Side-chain replacements in a nanobody against a peptidoglycan binding-like domain-containing protein

The target is a peptidoglycan binding-like domain-containing protein: MRKNTLPHRVTAAMAAGLLLAALPASAHASSPAPGPADPPASIPAAAGRTGAPAATAASETSGTADAFNGLDALDSRGLRVFQQRHGLPPTGRVDPATARLLTAATDGERHALFIEPSDLGPDQLANARTVIGVGKGADIPVRGQVIALMTAMQESTFVNHTIPVDNDSLGVFQQRPSMGWGTPEQITHVPTSAKSFYGVADFGRNPGLLQIDGWESMDAGRACQAVQRSARPDRYARWEAFARDLLEQEGPSVDPVG

The starting nanobody, numbered sequentially rather than by an antibody scheme: EVQLQASGGGLVQAGGSLRLSCAASGSTFTFNTMAWYRQSPGKERELVAKSLGSHKTYADSVKGRFTISNDAAKNTVDLQMNSLKPEDTAVYYCNARAFYYDGGGPGALDVWGQGTQVTVSS

Backbone model:
């Protein structure tokens, strides 16, 4: 869904204190499209293993620890990272405090806890492996590869969109030709687009990861946002545990891409 | 307008060393990417080394022999070339890129220096 700012007549608001909203014109009106909706159900929850349908239904109707019991059964870095990010001990168990946070969390945050690398389809996995391979070929540290995987997961679930789905956004990183990310051909070629994300391409008008000051020590979700400049800056961090799992699973068998 | 000035070329015997320097003038803006390219007669210009802050990349043919470094105080980028070979004979060009945002949206400044000749005799 497009942002609520459409009814505001951005041009009219730009002349007043609402130009604070128009200043994000480079961030939302003239910048990257708003971050994609939380990953769609196009990544089916593994039957019985993720518990995603039950957890989603429970989160809409209940906030009790019983509503989230399936999450305890996951050997899940995701639940521990969720707890840590919300100021709880990272126990990996759904106690009453964790259940209250899960109930208050967005649907996207809850959904991300149930998604594992094995839930990616073959084409999605191939695209993820390409992003890893480009990172290796450019000598990008593991942390930089995690950041790229978090970003592509949030933006497209590693689907290489060759037809625009939100404004003119394309490819696995959902970047816009109109915002200086390159030609449609460059953006929809996964190896080339990954080089652009990492900041090792010789085209485009936007900095990539290597041009973001302090990216190595920055919160990984903030690093994703610093590159993408999306309207949804808080949506990348939920994928950190998933991206680390994906890189650990696939990385050893991925050859560098030049 | 911003100009890049490359210097330090010359004639050197095989096995020798040279240090190329590239200085930006006309601006004190710090560039995000600085690089050295070279072009030999009859060949296309090729990347030699690129610096993006602390991250450095090198062409395979120069790894272990060449080192790129920045000096922010002098607003320069240098290329230390050791163990030079006749195949390194070329005109060397420095390049700098910076990114900016203005009322027209994102943009990039891409500046090239004049070349400096490096000749390695056998």
């Amino acid at each position: 869904m497009r942002k609520n700012t459409l009814p505001h007549r951005v041009t009219a608001a730009m002349a007043a204190g609402l130009l604070l909203a128009a200043l994000p014109a480079s961030a939302h009106a003239s910048s990257p499209a708003p971050g994609p909706a939380d990953p769609p159900a196009s990544i089916p929850a593994a039957a019985g293993r993720t518990g995603a349908p039950a957890a989603t239904a429970a989160s809409e109707t209940s906030g009790t620890a019983d509503a989230f019991n399936g999450l305890d059964a996951l050997d899940s870095r995701g639940l521990r990272v969720f707890q840590q990010r919300h100021g709880l001990p990272p126990t990996g168990r759904v106690d009453p405090a964790t259940a209250r946070l899960l109930t208050a969390a967005t649907d996207g945050e809850r959904h991300a806890l149930f998604i594992e690398p094995s839930d990616l389809g073959p084409d999605q996995l191939a695209n993820a492996r390409t992003v890893i391979g480009v990172g290796k070929g450019a000598d990008i540290p593991v942390r930089g590869q995690v950041i790229a995987l978090m970003t592509a997961m949030q933006e497209s679930t590693f689907v290489n969109h060759t037809i625009p789905v939100d404004n003119d956004s394309l490819g696995v990183f959902q970047q816009r030709p109109s915002m200086g990310w390159g030609t449609p051909e460059q953006i929809t070629h996964v190896p080339t687009s990954a080089k652009s994300f990492y900041g090792v391409a010789d085209f485009g008008r936007n900095p990539g990861l290597l041009q973001i000051d302090g990216w190595e020590s920055m919160d990984a979700g903030r690093a994703c946002q610093a590159v993408q400049r999306s309207a949804r800056p808080d949506r990348y961090a939920r994928w950190e545990a998933f991206a680390r799992d994906l890189l650990e699973q696939e990385g050893p068998s991925v050859d560098p891409v030049g | 307008e911003v100009q890049l000035q490359a210097s330090g070329g010359g004639l050197v015997q095989a096995g020798g060393s040279l240090r190329l320097s590239c200085a930006a003038s006309g601006s004190t803006f710090t560039f995000n990417t600085m690089a050295w390219y070279r072009q030999s007669p009859g060949k296309e210009r090729e990347l030699v080394a690129k610096s993006l802050g602390s991250h450095k990349t090198y062409a395979d043919s120069v790894k272990g022999r060449f080192t790129i470094s920045n000096d922010a105080a002098k607003n320069t980028v240098d290329l230390q070339m050791n163990s030079l070979k006749p195949e390194d004979t070329a005109v060397y060009y420095c390049n700098a890129r910076a990114f900016y945002y203005d009322g027209g949206g994102p943009g990039a400044l891409d500046v090239w220096g004049q070349g400096t000749q490096v000749t390695v005799s056998s």

All structures and outcomes here are computed predictions, and none has been measured.

Step 1 replaces T with S at position 33 and F with W at position 99. The variant is predicted to perform far worse than the running best, the starting nanobody. In CDR1, T33 only grazes target Q211, while F99 in CDR3 lies against target R205, N206, P207 and Q211. The larger indole may not fit there, but the variant cannot be reliably placed on the target, and neither replacement is tested alone.

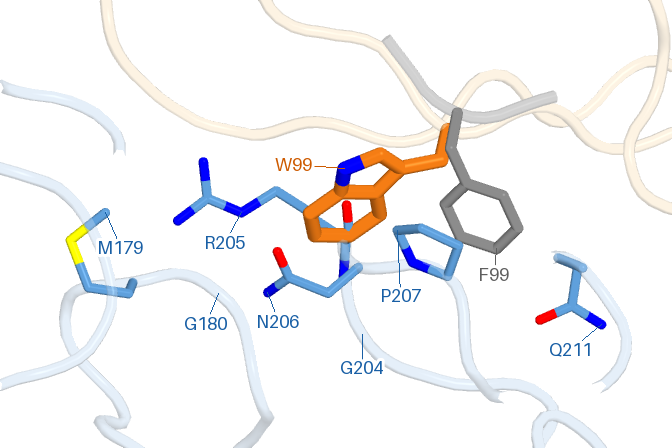
F to W at position 99 near target R205, N206, P207 and Q211, with the old side chain gray, the new one orange and target residues blue. In every panel, a dashed line is a polar contact in that particular model; the text goes by what most predictions agree on, which may be fewer bonds.

Step 2 changes T to Y at position 33 and R to L at position 97. The predicted affinity trails that of the running best by a wide margin, and no convincing complex emerges. R97 in CDR3 hydrogen bonds to the backbone of target G204, which a leucine side chain cannot do. Tyrosine also adds bulk near target Q211, so either change could be responsible.

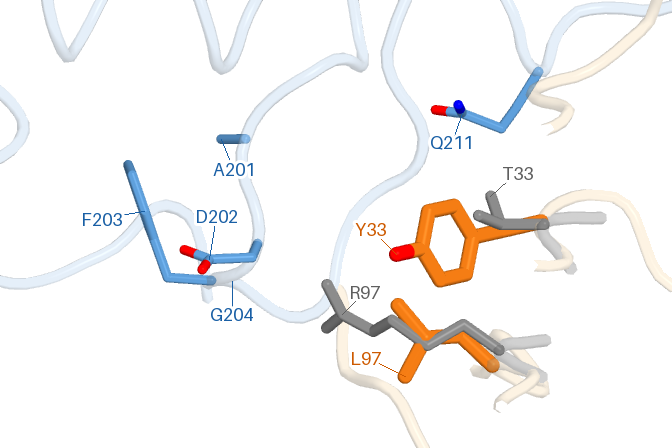
R to L at position 97 and T to Y at position 33, with target D202, F203, G204 and Q211.

Step 3 changes N to G at position 32 and P to G at position 106. Predicted binding is severely impaired, with no dependable pose. N32 in CDR1 rests on target Q211. P106 in CDR3 contacts target M179, R205 and N206, and its backbone hydrogen bonds to R205. Glycines remove packing surface and probably loosen both loops.

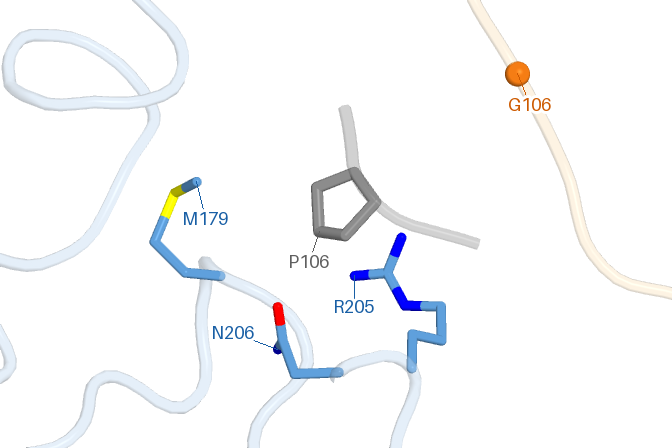
P to G at position 106 beside target M179, R205 and N206.

Step 4 changes Y to R at position 101 and P to D at position 106. This variant is expected to do far worse than the running best. Y101 in CDR3 lies against target R229, so arginine brings a like charge, while aspartate gives up the proline ring that meets target M179, R205 and N206. With no trustworthy model of the complex, the two effects cannot be separated.

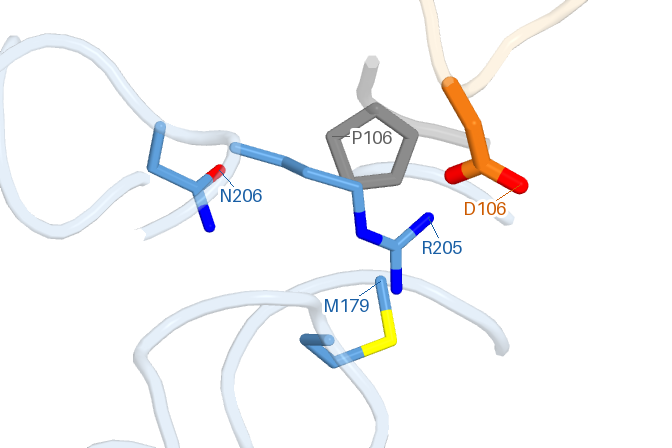
P to D at position 106 beside target M179, R205 and N206.

Step 5 changes Y to W at position 101 and A to D at position 108. Computed affinity falls far short of the running best, and the binding mode is unresolved. Tryptophan enlarges the ring facing target R229. A108 in CDR3 only brushes target G204 and R205, and although aspartate might pair with that arginine, it could also put a charge too near the backbone.

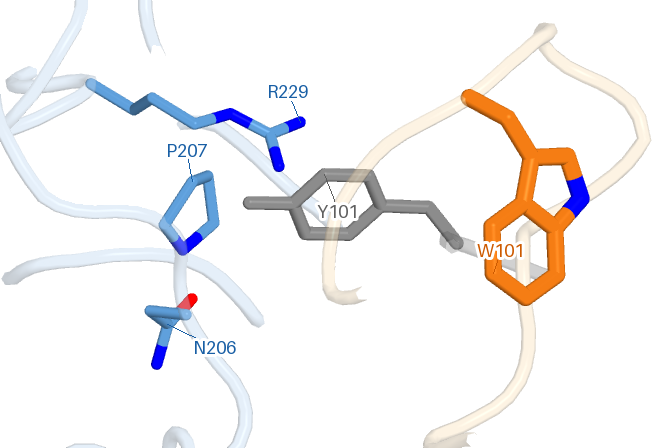
Y to W at position 101 with target N206, P207 and R229.

Step 6 changes R to N at position 97. Modelled binding is badly impaired, and the nanobody has no reliable placement. As a lone replacement, this shows that position 97 matters. Asparagine can donate hydrogen bonds, but it is short and neutral, and probably cannot reach the backbone of target G204 as arginine does.

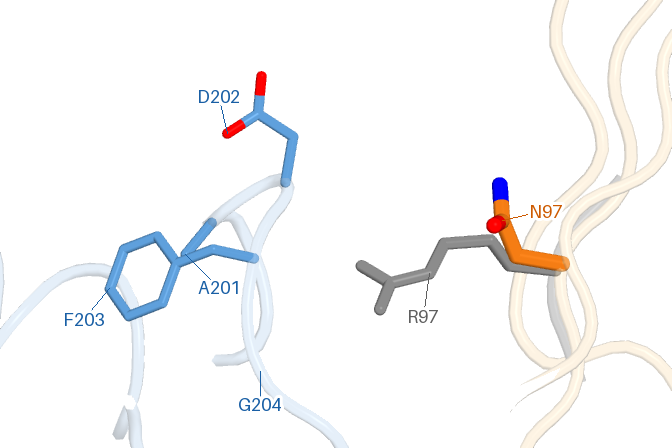
R to N at position 97 with target A201, D202, F203 and G204.

Step 7 changes H to W at position 55 and A to D at position 108. The variant is predicted to perform far worse than the running best, without a credible pose. H55 in CDR2 hydrogen bonds to the backbone of target A138 and leans on target D139 and L210, an arrangement tryptophan may be too large to copy. D108 also features in step 5, which makes it a suspect without isolating it.

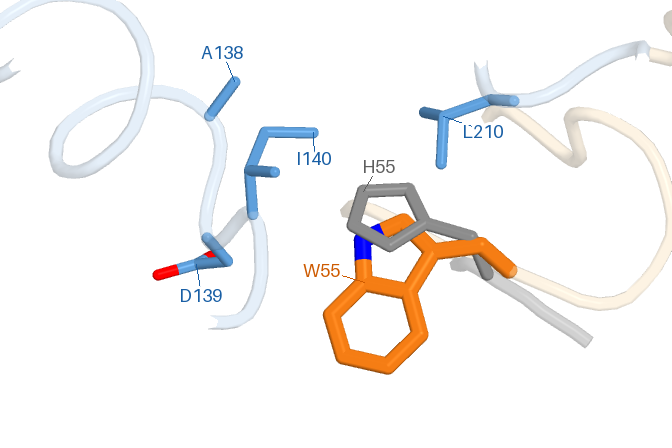
H to W at position 55 among target A138, D139, I140 and L210.

Step 8 changes L to I at position 52. Its predicted affinity exceeds that of the running best, and I52 is carried forward. In CDR2, L52 sits against target L210, whereas isoleucine reaches both L210 and Q211 as the nanobody shifts. The two residues are equally large and hydrophobic, so the gain probably comes from shape, with branching nearer the backbone suiting this surface.

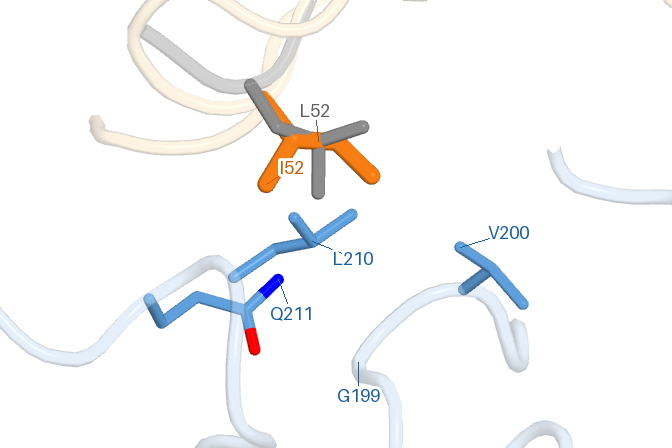
L to I at position 52 with target V200, L210 and Q211.

Step 9 changes H to F at position 55. Predicted binding is impaired, so histidine stays. The pose moves, and phenylalanine keeps the contacts with target D139, I140 and L210 but loses the hydrogen bond to the backbone of target A138. That suggests the position needs a well-placed polar atom as well as a flat ring.

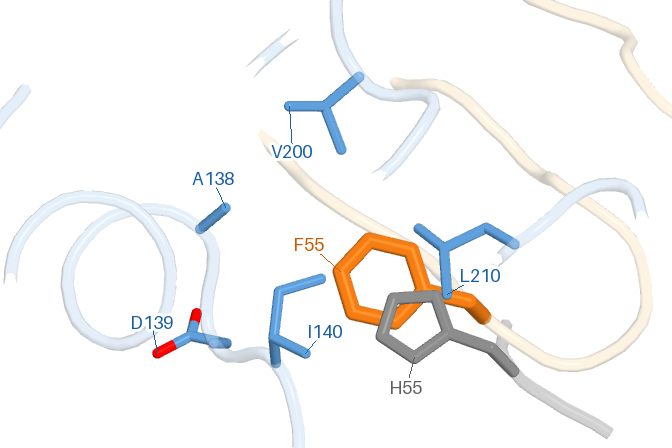
H to F at position 55 among target A138, D139, I140 and L210.

Step 10 changes F to Y at position 99 and L to K at position 109. The variant is predicted to perform on par with the running best, and neither replacement is kept. Y99 covers the same target residues as F99, so the hydroxyl seems tolerated. In CDR3, L109 touches target M14, while lysine finds no lasting partner. A new backbone hydrogen bond between binder G107 and target R205 in the shifted pose may offset that loss.

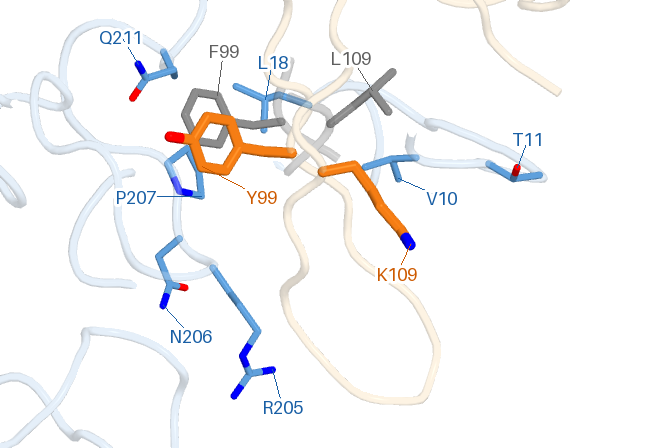
F to Y at position 99 and L to K at position 109, with target V10, T11, L18 and R205 to P207.

Step 11 changes G to R at position 53 and Y to R at position 101. The expected affinity surpasses that of the running best, and both are carried forward. G53 in CDR2 has no steady contact, but in the adjusted pose R53 lies along target Q211 and D213 and forms a salt bridge with D213. R101 still rests on target R229 despite their like charges. The salt bridge is the likelier source of the gain, though it is not isolated. R101 is evidently acceptable here, which points suspicion for step 4 toward D106.

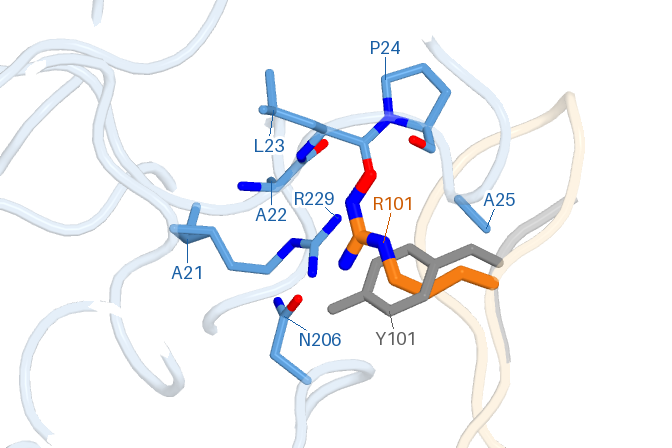
Y to R at position 101 with target A21 to A25, N206 and R229.

Step 12 changes R to A at position 53 and H to I at position 55. Computed binding is greatly impaired. Alanine gives up the salt bridge to target D213 and only skims target L210. Isoleucine still meets target D139 and L210 but loses I140 and the hydrogen bond to A138. As the nanobody moves, its T33 and I52 also lose their hold on target Q211, suggesting that these contacts support one another.

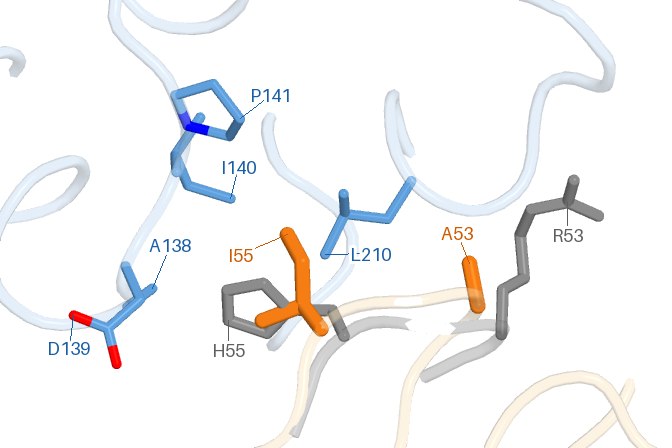
R to A at position 53 and H to I at position 55, with target A138, D139, I140 and L210.

Step 13 changes G to P at position 107. The variant is predicted to fare far worse than the running best. Either residue makes only glancing contact with target R205, and the losses appear elsewhere in CDR3. In the shifted pose, binder R101 leaves target R229, and binder P106 loses its hydrogen bond to R205 and its packing on N206. Proline probably forbids a loop shape that glycine allows.

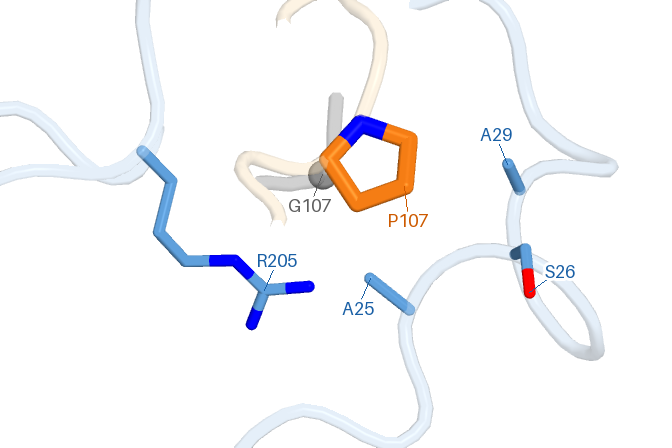
G to P at position 107 with target A25, S26, A29 and R205.

Step 14 changes T to D at position 57 and F to S at position 99. Predicted affinity lags far behind the running best, and no settled pose is found. Serine removes the ring that covers target R205, N206, P207 and Q211. T57 in CDR2 lightly touches target A138 and D139, so aspartate would sit near another negative charge. Both are plausible causes.

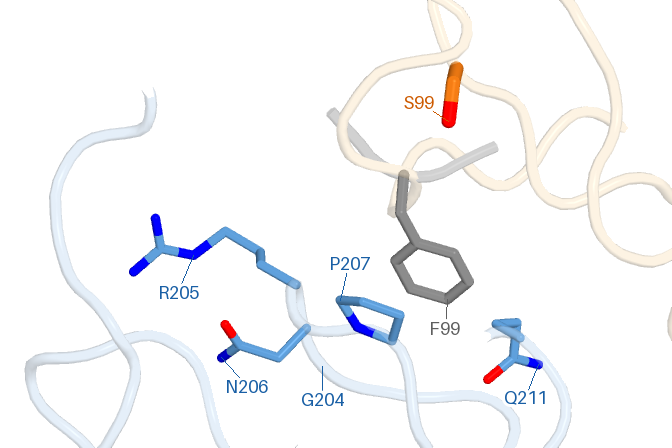
F to S at position 99 with target R205, N206, P207 and Q211.

Step 15 changes T to N at position 33 and R to N at position 101. Modelled binding is impaired, and the pose shifts. In the running best, T33 hydrogen bonds to target Q211, while N33 merely rests against it. N101 loses steady contact with the target altogether, presumably being too short to reach R229. The cost could come from either change.

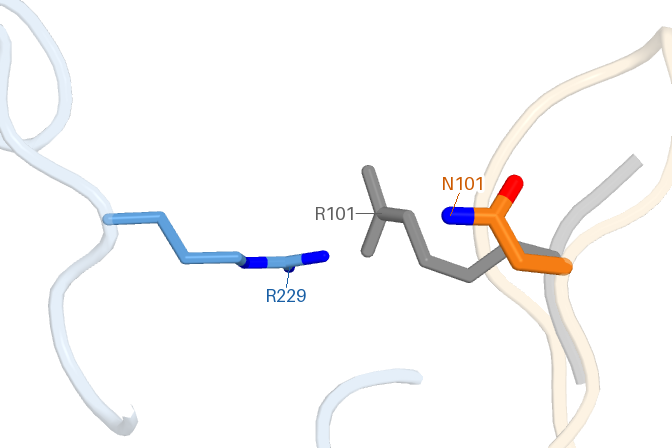
R to N at position 101 near target R229.

Step 16 changes P to I at position 106. The variant is expected to perform worse than the running best, and it adopts a different pose. Where P106 engages target R205 and N206, I106 hydrogen bonds through its backbone to target Q154 and lies against Q154, S156 and T157. Hydrophobic bulk apparently cannot stand in for proline, whose rigid ring may hold the loop in shape.

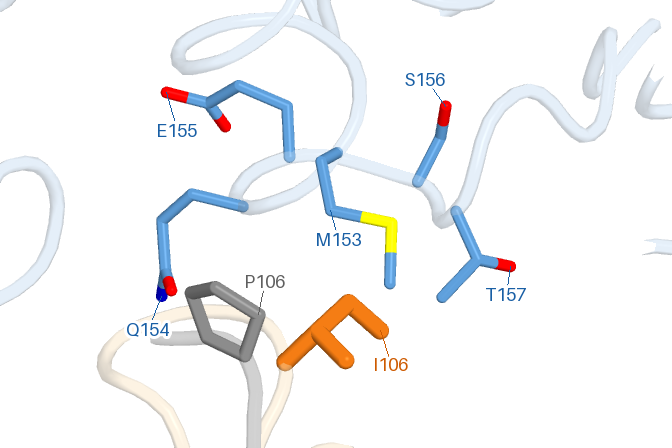
P to I at position 106 with target Q154, S156 and T157.

Step 17 changes T to L at position 57 and A to Y at position 98. The predicted affinity exceeds that of the running best, and both are kept. Leucine turns a faint touch into nonpolar packing on target A138. Position 98 in CDR3 has no steady target contact before or after, so any effect is probably indirect. As the pose adjusts, binder P106 gains packing on target M179 and binder A108 on R205, while binder R53 stops packing on D213 but keeps the salt bridge. Neither replacement can be credited alone.

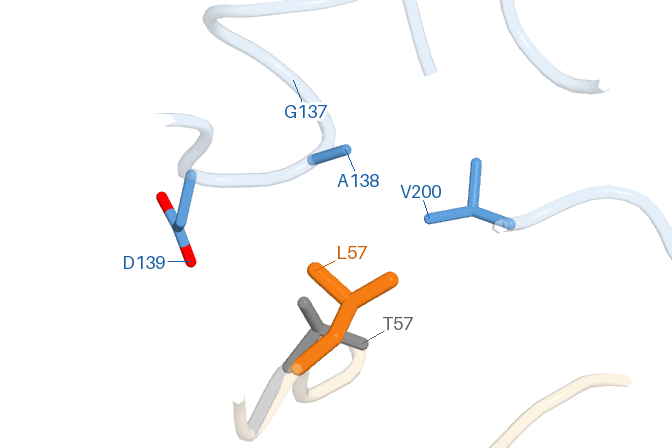
T to L at position 57 with target G137, A138, D139 and V200.

The best design overall carries I52, R53, L57, Y98 and R101. It has a confidently modelled interface and is predicted to bind far better than the starting nanobody.

Its sequence is: EVQLQASGGGLVQAGGSLRLSCAASGSTFTFNTMAWYRQSPGKERELVAKSIRSHKLYADSVKGRFTISNDAAKNTVDLQMNSLKPEDTAVYYCNARYFYRDGGGPGALDVWGQGTQVTVSS

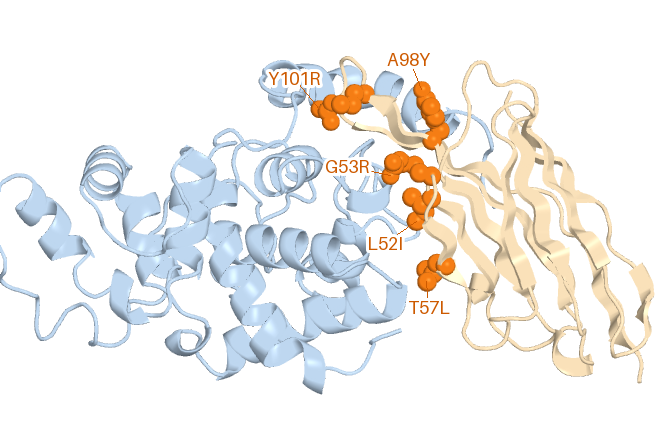
The whole final complex, with the target pale blue, the nanobody pale orange and side chains that differ from the start as orange spheres.

The predictions favor a binder that holds the target's V200 to E216 stretch with CDR2 and CDR3 together. In CDR2, that means isoleucine at 52 against target V200, L210 and Q211, and arginine at 53 pairing with target D213 and E216. Histidine at 55 supplies both packing and a hydrogen bond to target A138, with nonpolar leucine at 57 beside it. Binder T33 hydrogen bonds to target Q211, and binder K50 to the backbone of V200.

In CDR3, the models favor arginine at 97 to reach the target backbone from D202 to G204, and phenylalanine or tyrosine at 99 over target R205 to P207 and Q211. Position 101 appears to suit a tyrosine or arginine reaching target R229. Proline at 106 and glycine at 107 seem to shape the loop against target M179, R205 and N206. Binder D110, V111 and W112 also meet target R2 and N4, though no step tests them.

The clearest things to avoid, each predicted to hurt on its own, are asparagine at 97, phenylalanine at 55, isoleucine at 106 and proline at 107. Tryptophan at 55, 99 or 101, serine at 99, alanine at 53 and aspartate at 57, 106 or 108 are also disfavored, but less certainly, because each appears only alongside another replacement.